Biochemist: A cysteine in a glycine-rich loop marks this site on our target, the iron-sulfur cluster assembly accessory protein from a Thermoplasmata archaeon.

The target sequence: MVTIEVTPSAREQVLKIMEKQGKPDSALRLYVQGGGCSGLSYGMSFDKLETGDEVAYREDGLTVVVDHASAPLLEGLKVDFLMGLEESGFKIYNPNAKETCSCGKSFSA

The starting nanobody, numbered sequentially rather than by an antibody scheme: QWQLVESGGGLVQAGGSLRLSCTASGFTQRDFLLGWYRQTAGNEREWVAFISTVNGTLYADSVKGRFTISRDNAKNTVYLQMNSLKPEDTAVYYCAAIDVKFTQIGFPAKAYWGQGTPVTVSS

Predicted structure:
């Protein structure tokens, strides 16, 4: 059983987007893609619950599902929505990870 | 300064086994999703296995049942046990540490790569 946390700001933003797209009864699907040279990314989509999906979060009109294959990599993560000066976006992160000091450039590609 | 160092690659006969290791220094891998990728000449890197910060695992279909990823946070090391190796497993294997502290949905997560360890599986 996978459990994901969703902040109030993320829940509000998702519900607004689904309403605007004419999909107010949809679920938020989260998934993981491990594509080629870009490495891992997280994705989201709005669609209906399907057989084999795991319900990771259900509160206040929002259902979040994950496909069975992605569930092990999504366990215990938190979804937030953050506004920035130049862009806003949905963040997904491990809420129990320790903050570390900035290390500068990581390594050359 | 941080780095990821792979080891354990080499030449092995088909049906054999190898254990790859990747040790992190300069940062604590506990807070990262860890993975192995591989690359053959002329092709893009492909993912092989991931292990999450809570030991959830995911494998590419081509290696399921043959490969096992594990992590030892006390040693700051991730492993890939490769059993029942086939000639098509021949590749350079790369360790990756994927930063899940501040990832944005819809964009690639920040990843740190090792330099790779070659594996050759002969028939």
């Amino acid at each position: 059983m996978v459990t994901i946390e969703v902040t109030p700001s993320a829940r509000e933003q998702v519900l607004k987007i689904m309403e605007k797209q004419g999909k107010p009864d949809s679920a938020l699907r989260l998934y993981v893609q491990g594509g080629g040279c870009s490495g891992l990314s997280y994705g989201m989509s709005f669609d209906k619950l399907e057989t084999g999906d795991e319900v990771a979060y259900r509160e206040d009109g929002l259902t979040v599902v994950v496909d069975h294959a992605s569930a092990p990599l999504l366990e215990g993560l938190k979804v937030d929505f953050l506004m920035g000066l130049e862009e806003s976006g949905f963040k997904i992160y491990n809420p129990n990870a320790k903050e570390t000091c900035s290390c500068g450039k990581s390594f050359s590609a | 300064q941080w780095q990821l160092v792979e080891s354990g690659g080499g030449l092995v006969q088909a049906g054999g086994s190898l254990r790859l290791s990747c040790t992190a220094s300069g940062f604590t891998q506990r807070d990262f999703l860890l993975g192995w990728y591989r690359q053959t000449a002329g092709n893009e890197r492909e993912w092989v296995a991931f292990i999450s910060t809570v030991n959830g695992t995911l494998y590419a279909d081509s290696v399921k049942g043959r490969f096992t990823i594990s992590r030892d946070n006390a040693k700051n090391t991730v492993y890939l046990q490769m059993n029942s190796l086939k000639p098509e497993d021949t590749a350079v294997y790369y360790c990756a540490a994927i930063d899940v502290k501040f990832t944005q949905i819809g964009f690639p997560a920040k990843a740190y790569w090792g330099q790779g360890t070659p594996v050759t599986v002969s028939s």

Structural biologist: All the structures and outcomes here are computed, and none is measured.

Biochemist: True or false: F50H, in CDR2, would cost the binder some binding.

Structural biologist: True, predicted binding falls. The phenylalanine rests against target G34, L40 and L73, while the histidine variant has no reliable pose. A polar ring probably suits those leucines poorly.

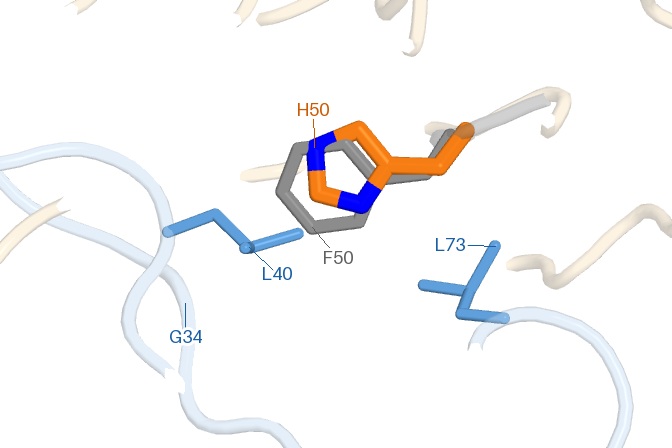
F50H beside target G34, L40 and L73, with the old side chain gray, the new one orange and target residues blue. In every panel, a dashed line is a polar contact in that particular model; the description keeps to bonds found in a majority of the models.

Biochemist: Does D31G, in CDR1, leave affinity intact?

Structural biologist: Predicted affinity actually increases, making this the baseline for the next step. Aspartate lies against target A97, which glycine only grazes, and some contacts elsewhere disappear. The contacts don't explain the gain.

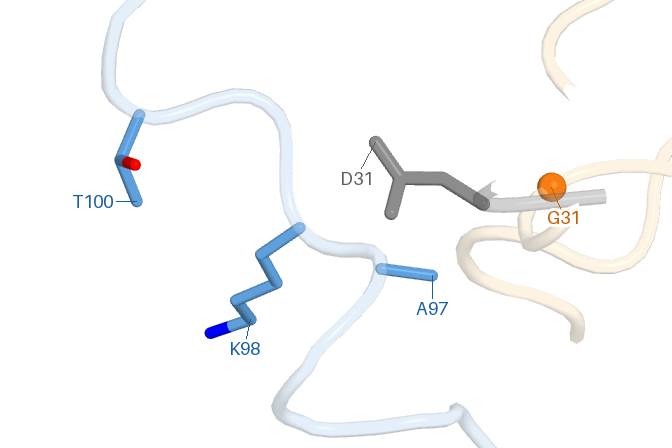
D31G near target A97, K98 and T100.

Biochemist: Are the CDR3 mutations F102G and Q104T tolerated together?

Structural biologist: No, modelled affinity drops sharply. The phenylalanine touches target L82, K91 and Y93, and the glutamine hydrogen-bonds to that lysine. The variant cannot be placed confidently, and this step alone cannot assign blame.

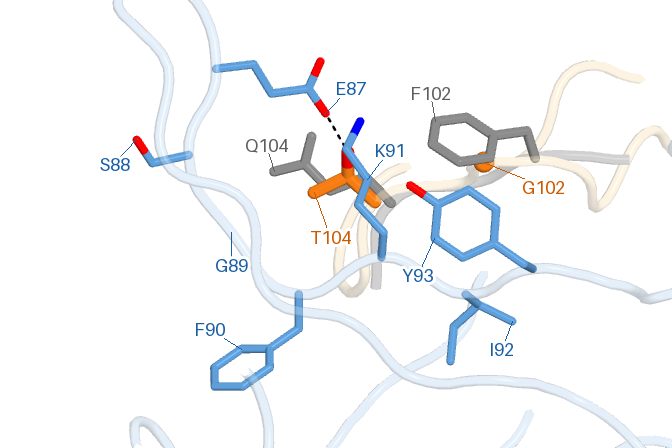
F102G and Q104T alongside target K91, I92 and Y93.

Biochemist: Does L33K, in CDR1, enhance binding?

Structural biologist: No, it greatly reduces predicted binding and leaves no dependable pose. The leucine meets target L40 and L73, where burying a charge is probably costly.

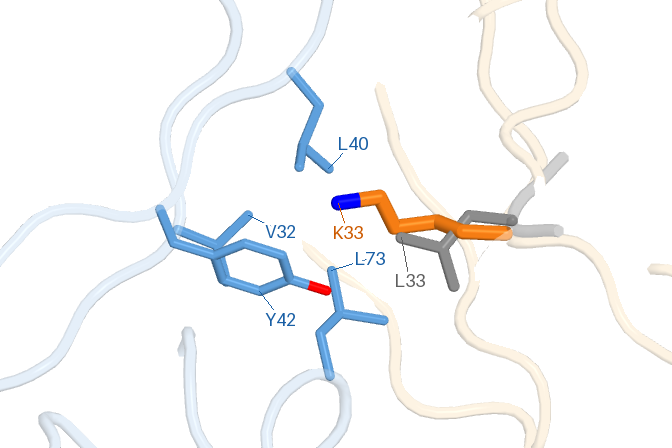
L33K laid onto the earlier design's pose, near target V32, L40, Y42 and L73.

Biochemist: How would you tag Q104T alone: better, worse or tie?

Structural biologist: Better, by prediction, and it joins the baseline. Threonine keeps glutamine's packing and hydrogen bond with target K91, and binder T53 gains contact with target N96. A branched side chain may steady the extended backbone here. This also points to F102G as the problem in the earlier pair.

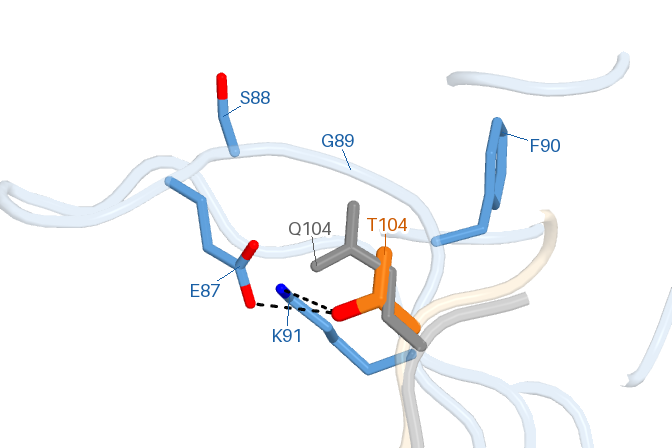
Q104T beside target E87, F90 and K91.

Biochemist: True or false: I105N, in CDR3, would cost some binding.

Structural biologist: True, and the computed loss is large. Isoleucine nestles among target Y42, G43, M44, F90 and I92, with a backbone hydrogen bond to F90. Asparagine yields no convincing pose, presumably because its amide is too polar for this pocket.

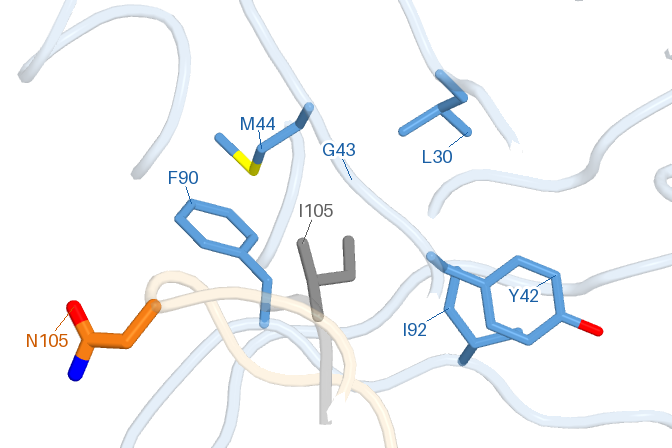
I105N laid onto the earlier design's pose, among target Y42, M44, F90 and I92.

Biochemist: Does nearby T103A leave affinity intact?

Structural biologist: No, predicted affinity drops steeply. Alanine retains both the contact with target Y42 and the backbone hydrogen bond to target I92, so local contacts don't explain it. Farther away, binder T53 and V54 leave target N96, and binder Y37 loses a hydrogen bond to target G34. Threonine may help shape CDR3.

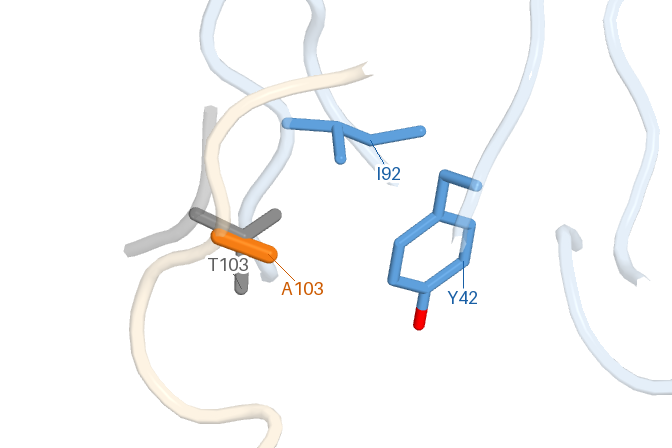
T103A with target Y42 and I92.

Biochemist: Is G106L, also in CDR3, tolerated without loss of affinity?

Structural biologist: No, much of the expected affinity is lost, and the pose becomes uncertain. Glycine's backbone hydrogen-bonds to that of target Y42, an approach that may leave no room for leucine.

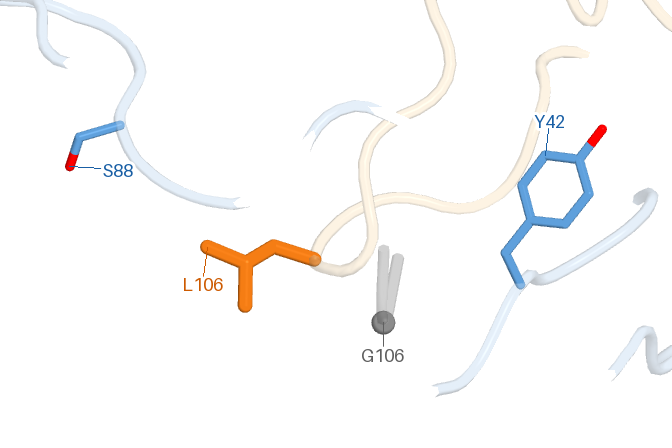
G106L near target Y42 and S88.

Biochemist: Do L33I and T104R together enhance binding?

Structural biologist: No, they reduce modelled binding. Isoleucine keeps target L40 and adds L73. Arginine forms a salt bridge with target E87, but gives up threonine's hydrogen bond to target K91 and brings a positive charge near it. Repulsion is plausible, though neither mutation is isolated.

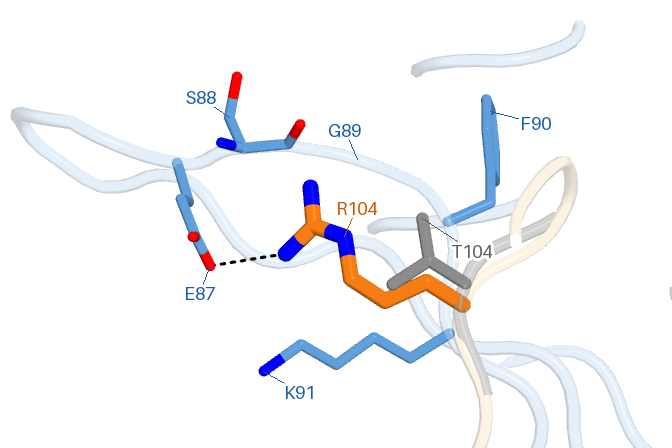
T104R near target E87 and K91.

Biochemist: Better, worse or tie for S52V, in CDR2?

Structural biologist: Far worse in the prediction. Serine just brushes target P72, whereas valine presses on target L73 and the binder shifts. Binder L33 loses target L40, while binder Y37 and F50 lose their interactions with target G34. The extra bulk seems to unseat the neighbours.

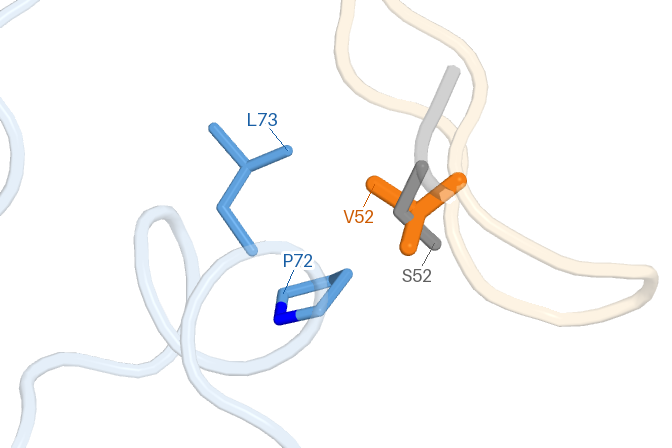
S52V beside target P72 and L73.

Biochemist: True or false: F50Y would cost some binding.

Structural biologist: True, computed binding weakens. Tyrosine still meets target G34, L40 and L73, but other contacts go, including binder T103 against target Y42. As with histidine, added polarity may be unwelcome here.

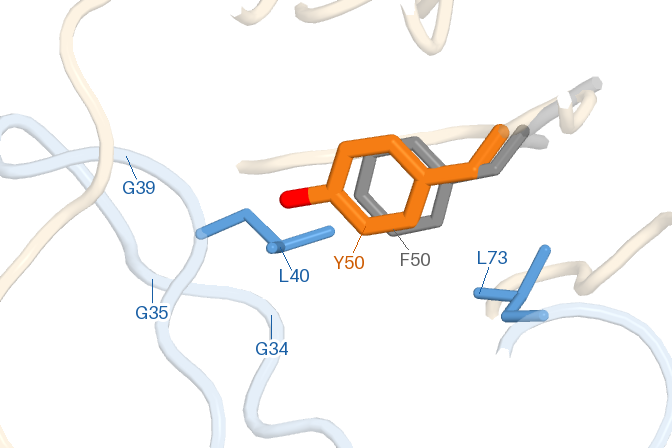
F50Y with target G34, L40 and L73.

Biochemist: Do I98H and T103S, both in CDR3, leave affinity intact?

Structural biologist: Yes, predicted affinity is about the same, so the baseline stays. Histidine takes over isoleucine's contact with target L40. Serine keeps the backbone bond to target I92 but no longer leans on target Y42.

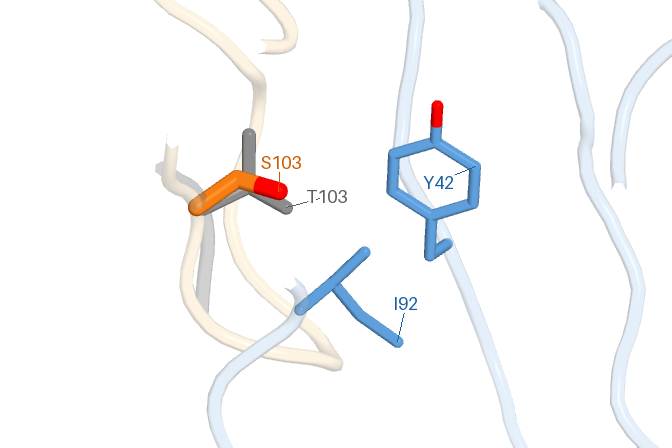
T103S with target Y42 and I92.

Biochemist: Is I98H tolerated by itself?

Structural biologist: Yes, and modelled affinity even improves, so it is carried forward. Histidine still touches target L40, while binder T28, R45 and F50 gain target E99, G36 and Q33, respectively. Binder Y37 loses its hydrogen bond to target G34, so that bond looks dispensable. The comparison suggests that T103S cancels this benefit.

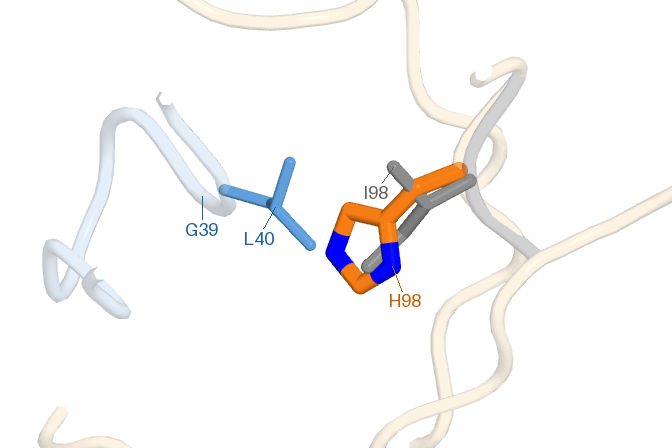
I98H beside target G39 and L40.

Biochemist: Does F50V with V54I, both in CDR2, enhance binding?

Structural biologist: No, predicted binding declines. At binder position 50, valine keeps target L73 but loses Q33, G34 and L40. At position 54, isoleucine trades target N96 for E75 and P95. The missing ring is a likely cause, but the effects aren't separated.

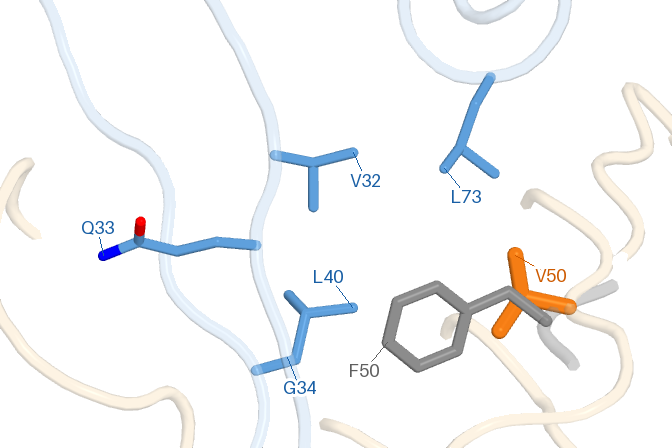
F50V near target Q33, G34, L40 and L73.

Biochemist: Tag G31L for me: better, worse or tie?

Structural biologist: Worse, as modelled. Glycine skims target A97 and K98, whereas leucine lies against target S106 and F107 and makes a backbone hydrogen bond to that serine. Meanwhile, binder T53 loses target N96 and A97. Since glycine also outranks aspartate, small size or backbone freedom may matter here.

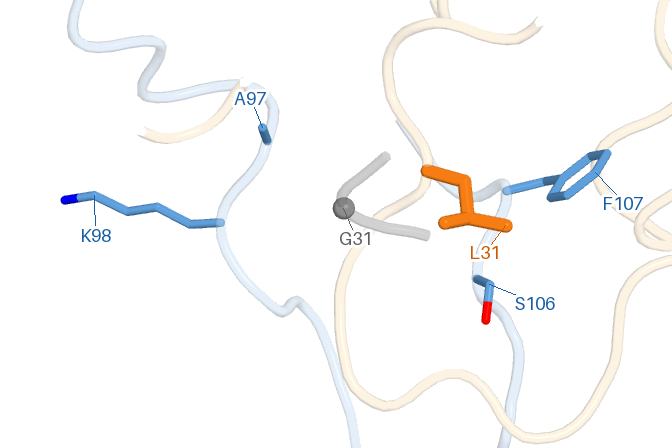
G31L with target A97, K98, S106 and F107.

Biochemist: True or false: F102I with F107V, in the binder's CDR3, would cost some binding.

Structural biologist: False, predicted binding improves, and both enter the baseline. Isoleucine keeps phenylalanine's contact with target Y93, and binder position 107 hardly reaches target L40 and S41 either way. Binder V100 and I105 lose contact with target Y42. The contacts don't account for the gain, and neither mutation can take sole credit.

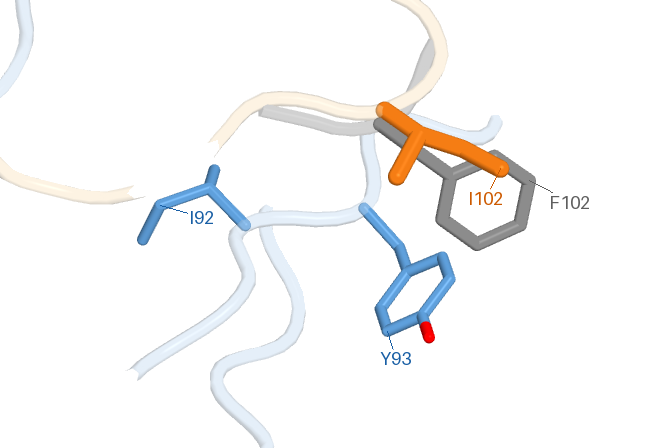
F102I beside target I92 and Y93.

Biochemist: Which design ranks highest overall?

Structural biologist: The one carrying D31G, I98H, F102I, Q104T and F107V. It is predicted to bind far better than the start, with a confidently modelled interface.

Its sequence: QWQLVESGGGLVQAGGSLRLSCTASGFTQRGFLLGWYRQTAGNEREWVAFISTVNGTLYADSVKGRFTISRDNAKNTVYLQMNSLKPEDTAVYYCAAHDVKITTIGVPAKAYWGQGTPVTVSS

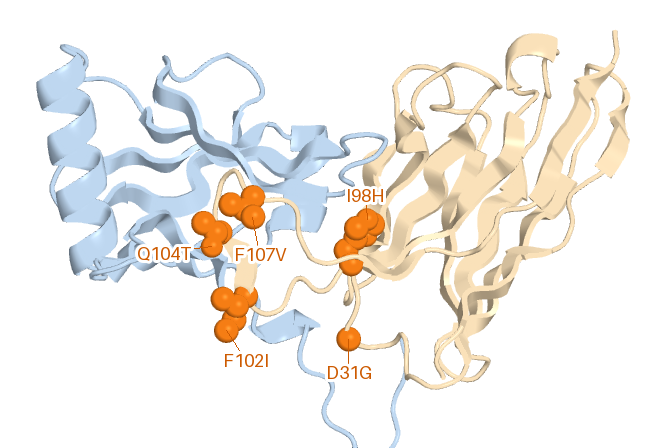
The whole final complex, with the target pale blue, the binder pale orange and side chains that differ from the start as orange spheres.

Biochemist: What does this target want from a binder?

Structural biologist: The predictions favor a CDR3 that pairs its backbone with target L40, Y42, F90, I92 and N94. On the binder, that goes with hydrophobic I105 in the pocket, glycine at 106, threonines at 103 and 104, and a sizeable nonpolar residue at 102 against target Y93.

Around target L40 and L73, they favor binder L33, F50 and H98, with a small serine at 52, plus glycine at 31 in CDR1. They disfavor charge at binder position 33, polarity at 50 or 105, extra bulk at 31, 52 or 106, and trimming the threonine at 103.